The site on this target, an ABC transporter domain-containing protein from Acidobacteriota, mixes two kinds of chemistry. Leucine, isoleucine and phenylalanine side chains offer a greasy surface, but arginines and acidic residues lie among them. A binder has to cover the nonpolar parts without stranding those charges away from water.

Target sequence: MSLLSIQNLWKSFQSGPKTLRVLKGVSFNCQKGELLAVMGPSGCGKTTLLNLISGLDTSDKGRIVFNGVDLVPNKDTEWDQFRCENLGMVFQFNQLLPEFTAMENVALPALIRDRKRSIGDRDVQERAENLLSSLGLSERTHHRPAQLSGGEQQRVAIARALINSPSLLLADEPTGSLDQESGLRVFEMLRQLQQEMGFACLVVTHNRELAAMCDRIIALENETS

Starting design, a 63-residue helical minibinder: MKELIEKAIKQVGKKYPDVIDEAEPIIKLLYKKYKDDEHWKNLDEKEWEKVVEQVFEFVKKFR

Nothing here was made or tested in a lab; all structures and binding effects are predictions.

The binder met the site mainly through its second and fourth helices. A script chose the edits, and each candidate was built on and compared with the best design so far, called the reference.

## Candidate 1: Phe62→Leu

Phe62→Leu, at the end of the binder's fourth helix, was predicted to weaken binding greatly. The phenylalanine had rested against the target's Phe91 and Arg160, whereas leucine touched Pro109 and Ile112 instead. A flat ring can pack well against both another ring and an arginine, and a smaller, branched side chain was probably a poor substitute. The starting design remained the reference.

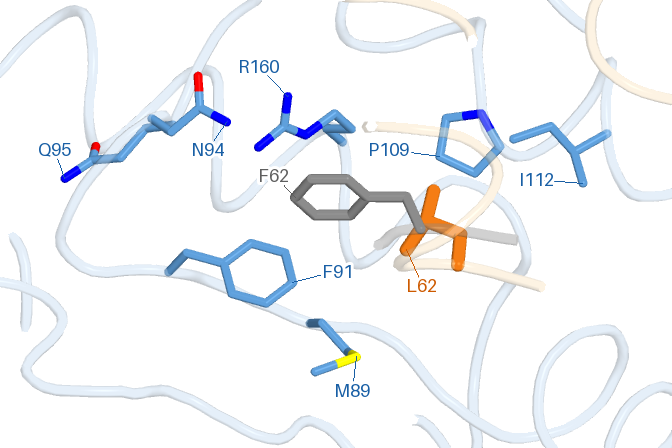
Phe62→Leu near the target's Phe91, Pro109, Ile112 and Arg160, with the old side chain gray, the new one orange and target residues blue. These views use one predicted model apiece and draw its polar contacts as dashes; the description keeps to bonds found in a majority of the models.

## Candidate 2: four edits in the fourth helix

With Phe58→Ile, Val59→Phe, Lys60→Phe and Phe62→Tyr together, predicted affinity decreased sharply. The binder could no longer be placed reliably on the target, so there were no new contacts to read. Phe58 had lain against the target's Leu97, Leu108, Ile112 and Arg160, while Val59 and Lys60 had only grazed the surface. Disturbing both interface phenylalanines was a plausible cause, but no single edit could be blamed. All four were discarded.

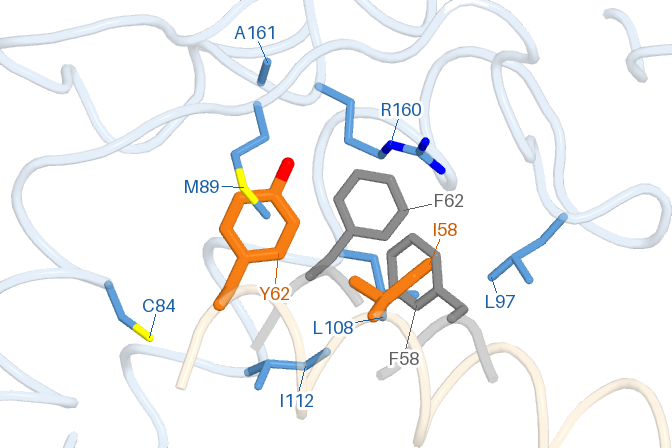
Phe58→Ile and Phe62→Tyr near the target's Met89, Leu97, Leu108, Ile112 and Arg160.

## Candidate 3: four edits in the second and third helices

The combination of Pro25→Val, Leu29→Ile, Lys32→Glu and His39→Tyr was expected to enhance affinity. Val25 kept proline's contacts with the target's Leu111 and Arg115. Ile29 stayed against Phe100 and Ile119 but lost Leu111, and positions 32 and 39 had no lasting target contact before or after.

Elsewhere, the binder's Phe62 reached the target's Gln95 and its Arg63 formed a salt bridge with Asp80, while Phe58 lost Ile112. Replacing proline restores a backbone NH, which may have steadied the second helix, though the credit could not be assigned to one edit. All four were carried forward in the new reference.

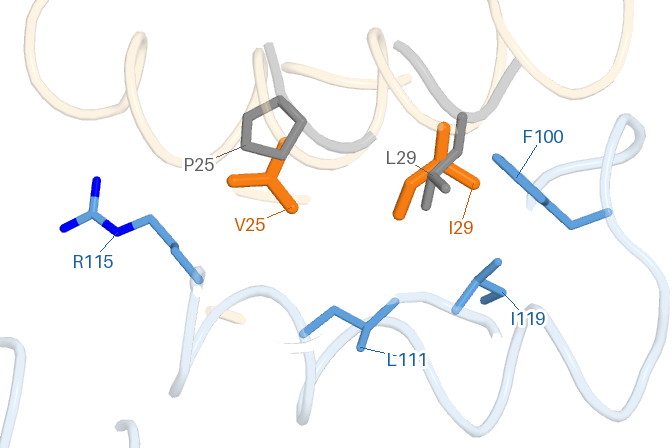
Leu29→Ile and Pro25→Val beside the target's Phe100, Leu111, Arg115 and Ile119.

## Candidate 4: Phe58→Leu

Predicted affinity decreased with Phe58→Leu, in the fourth helix. The ring had spanned the target's Leu97, Leu108 and Arg160, but leucine reached only Leu97. The binder's Phe62 also traded Phe91 and Gln95 for Pro109. Hydrophobicity alone was apparently not enough at position 58, and the edit was dropped.

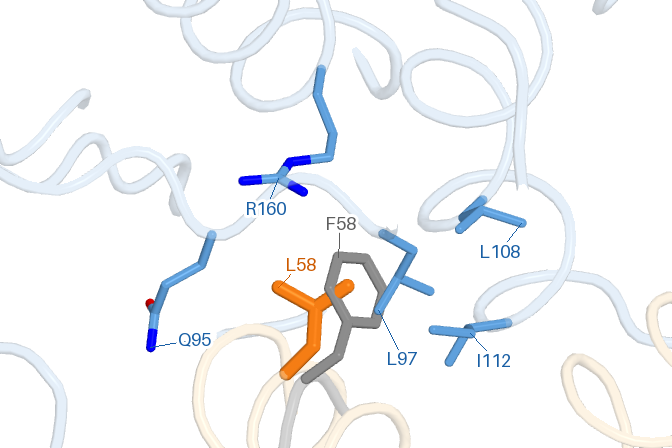
Phe58→Leu among the target's Leu97, Leu108 and Arg160.

## Candidate 5: Arg63→Tyr

Arg63→Tyr, at the binder's C-terminus, was predicted to strengthen binding. Arginine had paired with the target's Asp80, but it also sat close to the like charge of Arg83. Tyrosine packed against Cys84 and Ile112, and its backbone hydrogen-bonded to Arg83. Relief from repulsion and added nonpolar contact probably outweighed the lost salt bridge.

The binder's Val25, Ile26 and Ile29 also picked up the target's Ile112, Leu97 and Leu111, respectively, although the fourth helix gave up some contacts. This candidate became the reference.

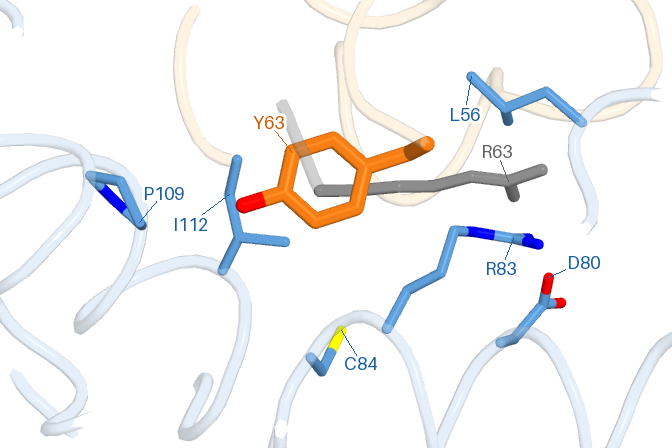
Arg63→Tyr beside the target's Asp80, Arg83, Cys84 and Ile112.

## Candidate 6: Phe58→His

The edit Phe58→His was expected to reduce affinity. Histidine stayed on the target's Leu97 and hydrogen-bonded to the backbone of Gln95, but lost phenylalanine's packing against Arg160. Its ring is smaller and more polar, and the new bond seemingly did not repay the cost of leaving water. Phe58 stayed.

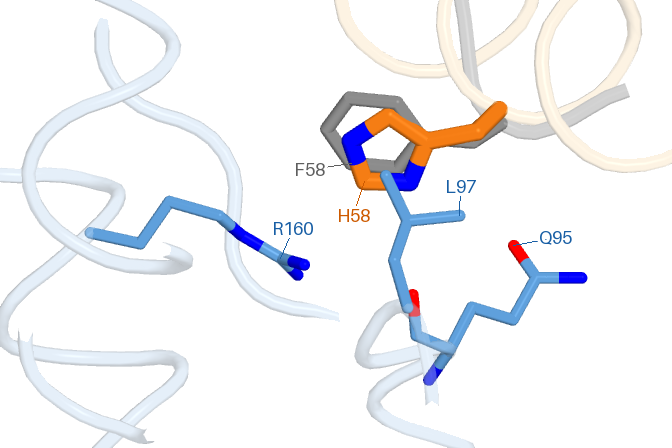
Phe58→His with the target's Gln95, Leu97 and Arg160.

## Candidate 7: four edits in the second and fourth helices

Ile26→Leu, Tyr34→Leu, Lys61→Arg and Phe62→Met were together predicted to weaken binding substantially. Leu26 held the target's Leu108 and Ile112 but let go of Leu97 and Phe100. Leu34, lacking a hydroxyl, lost tyrosine's hydrogen bond to the Glu99 backbone along with its packing there. Met62 left Met89, Phe91 and Gln95 for Pro109, much as leucine had strayed earlier.

Arg61 added a hydrogen bond to the target's Gln95, but any of the other changes could have outweighed it. The reference stood.

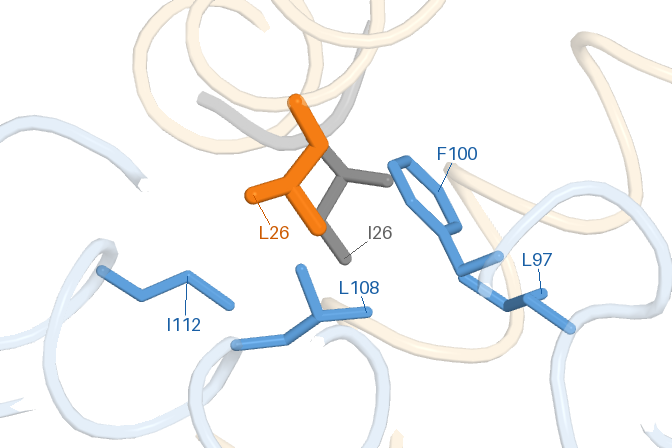
Ile26→Leu among the target's Leu97, Phe100, Leu108 and Ile112.

## Candidate 8: Val12→Ile

Val12→Ile, in the first helix, left predicted affinity essentially unchanged. Neither side chain made a consistent contact with the target, so an extra carbon had little obvious way to affect the interface. The edit was not kept.

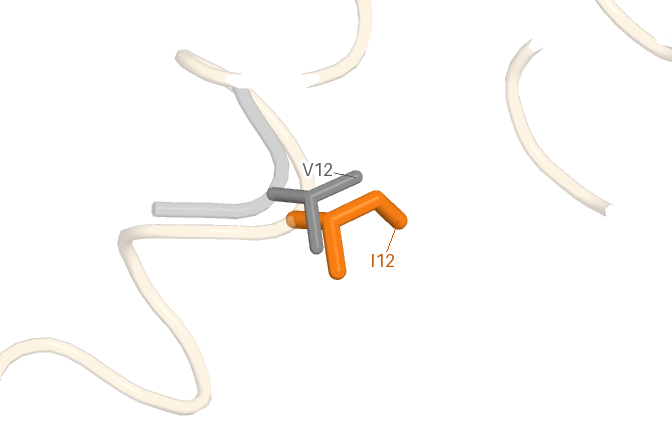
Val12→Ile, with no target residue close enough to be drawn.

## Candidate 9: Phe62→Asn

A large decrease in predicted affinity followed Phe62→Asn. Phenylalanine had packed against the target's Met89, Phe91 and Gln95, while the short, polar asparagine only brushed the first two. Since nonpolar leucine had also fared badly here, the ring's size and shape probably mattered as well as its hydrophobicity. Phe62 was retained.

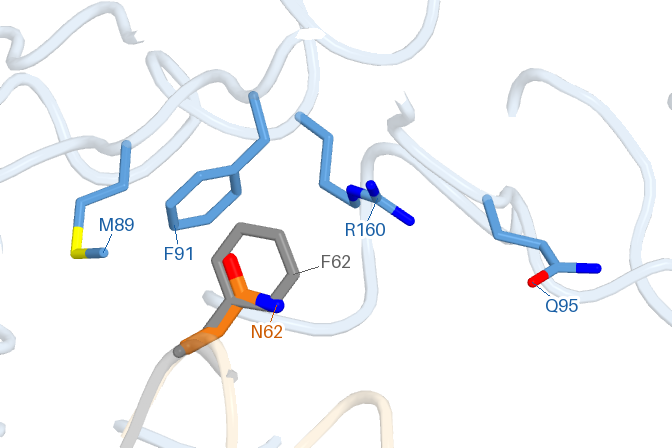
Phe62→Asn near the target's Met89, Phe91, Gln95 and Arg160.

## Candidate 10: Glu22→Arg

Reversing a charge in the second helix with Glu22→Arg was predicted to weaken binding. Glutamate had packed on the target's Ile112 and formed a salt bridge with Arg115. Arginine kept Ile112 and paired with Asp80 instead, which brought it near Arg83. That like-charge approach, also seen with the binder's former Arg63, may explain the loss. The neighbouring Val25 and Ile26 each shed a contact too, and the edit was set aside.

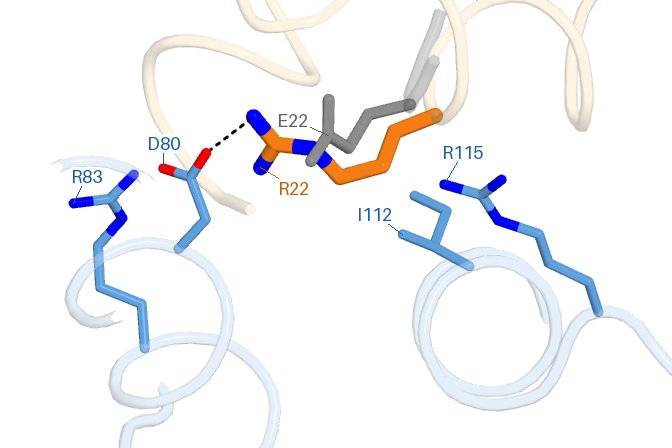
Glu22→Arg among the target's Asp80, Arg83, Ile112 and Arg115.

## Candidate 11: Glu22→Tyr

With Glu22→Tyr, expected affinity stayed about the same. Tyrosine gave up the salt bridge to the target's Arg115, but still packed on Ile112 and hydrogen-bonded to Asp80. The salt bridge therefore looked replaceable, which suggested that arginine's trouble came from more than losing it. The reference kept Glu22.

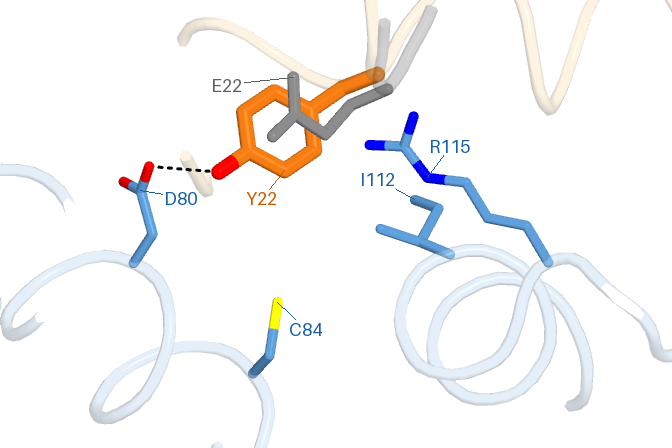
Glu22→Tyr beside the target's Asp80, Ile112 and Arg115.

## Candidate 12: another set in the second and fourth helices

Combining Glu22→Gln, Val51→His, Phe58→Ile and Phe62→Met was expected to reduce affinity markedly. Gln22 kept the target's Ile112 without the Arg115 salt bridge, and His51 hydrogen-bonded to Glu99, which valine had hardly reached. Ile58 touched Gln95 and Leu97 but not Arg160, and Met62 again moved to Pro109. Given the single edits at 58 and 62, losing both rings was the likeliest cause, though this candidate could not isolate it. None of the edits was adopted.

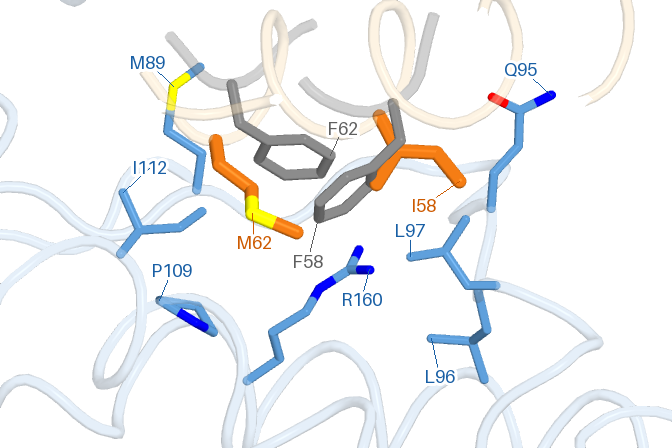
Phe58→Ile and Phe62→Met near the target's Met89, Gln95, Leu97, Pro109 and Arg160.

## Candidate 13: Lys61→Ile

Lys61→Ile, in the fourth helix, was predicted to make little difference to binding. Isoleucine packed on the target's Phe91, as lysine had, and also touched Gln95. Lysine was probably contributing through the hydrocarbon part of its chain, which isoleucine could replace. The reference was unchanged.

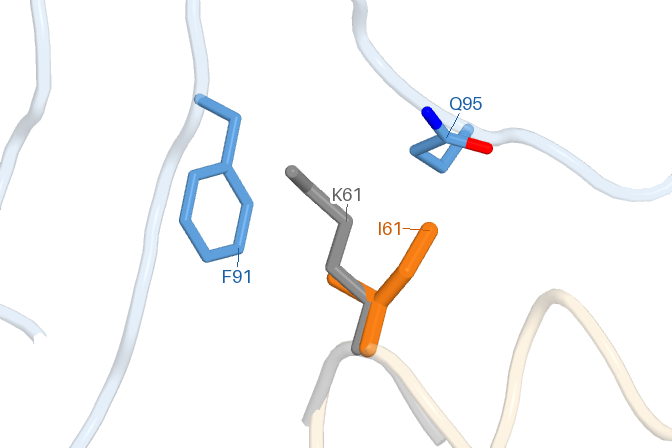
Lys61→Ile against the target's Phe91 and Gln95.

## Candidate 14: Phe58→Asn

For Phe58→Asn, predicted affinity decreased. Asparagine still touched the target's Leu97 and made hydrogen bonds to Arg160 and the Gln95 backbone. Meanwhile, the binder's Ile26 lost Leu97 and Tyr63 lost its bond to Arg83. Leucine, histidine and asparagine had all given up the ring's packing on Arg160, suggesting that a broad nonpolar face was worth more here than added hydrogen bonds. The edit was not carried forward.

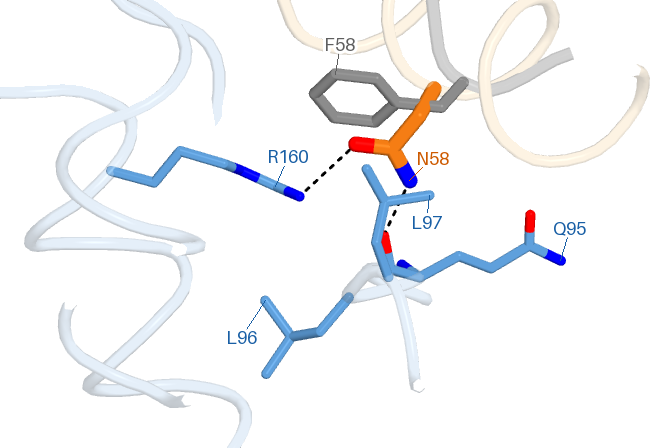
Phe58→Asn with the target's Gln95, Leu97 and Arg160.

## Candidate 15: Gln54→Asn

Shortening a fourth-helix side chain with Gln54→Asn had no clear effect on predicted affinity. Glutamine had only skimmed the target's Leu97 and Glu99, and asparagine lay just as lightly by Leu97 and Pro98. With so little contact, there was presumably little to gain or lose. Gln54 remained.

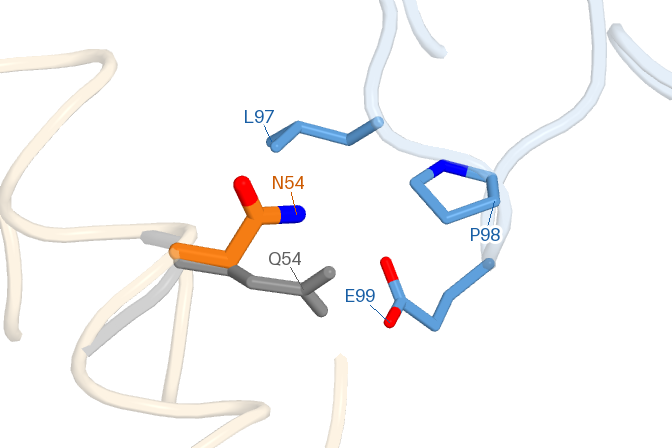
Gln54→Asn near the target's Leu97, Pro98 and Glu99.

## Candidate 16: four edits across three helices

Ile26→Tyr, Lys33→Asp, Trp40→Arg and Lys61→Thr, made together, were predicted to weaken binding severely. No dependable bound arrangement emerged, leaving only the old contacts as clues. Ile26 had fitted among the target's Leu97, Phe100, Leu108 and Ile112, where tyrosine may have been too bulky. Lys33 had formed a salt bridge with Glu104, which aspartate would tend to repel. Trp40 and Lys61 had packed on Glu99 and Phe91, respectively. The effects could not be separated, and the set was discarded.

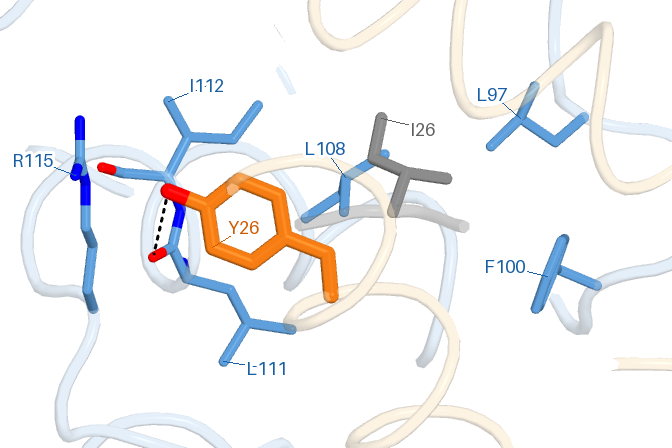
Ile26→Tyr among the target's Leu97, Phe100, Leu108 and Ile112.

## What the target wants from a binder

The best design was candidate 5, carrying Pro25→Val, Leu29→Ile, Lys32→Glu, His39→Tyr and Arg63→Tyr. Its predicted affinity was far higher than that of the starting design, and its interface was modelled with confidence.

Final sequence: MKELIEKAIKQVGKKYPDVIDEAEVIIKILYEKYKDDEYWKNLDEKEWEKVVEQVFEFVKKFY

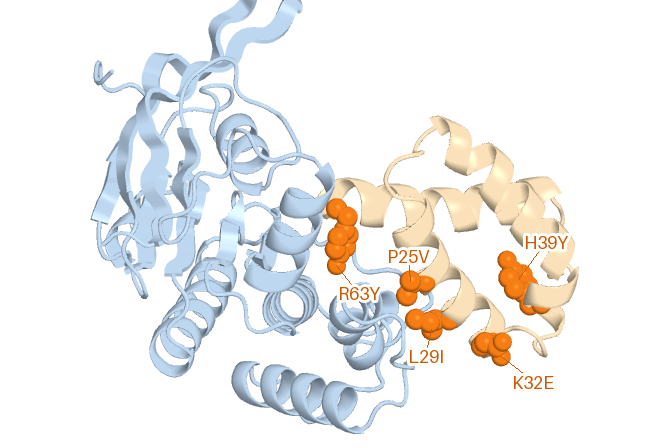
The whole final complex, with the target pale blue, the binder pale orange and side chains that differ from the start as orange spheres.

The predictions favored phenylalanine at two binder positions: 62, against the target's Met89, Phe91 and Gln95, and 58, against Leu97 and Arg160. Position 62 was the more sensitive. At 63 they preferred tyrosine to arginine, with the ring packing on Cys84 and Ile112.

In the second helix, the favored design laid aliphatic Val25, Ile26, Ile29 and Leu30 across the target's patch of Phe100, Leu108, Leu111 and Ile112. Nearby, the binder's Lys33 paired with Glu104, and Tyr34 and Trp40 met Glu99. None of these positions was edited alone, so their individual worth remained uncertain. Position 22 accepted glutamate or tyrosine, and 12, 54 and 61 each tolerated the single edit tried.

The predictions argued against smaller or more polar side chains at 58 and 62, even where they added hydrogen bonds. They also disfavored arginine at 22 or 63, where reaching the target's Asp80 meant bringing a positive charge close to Arg83.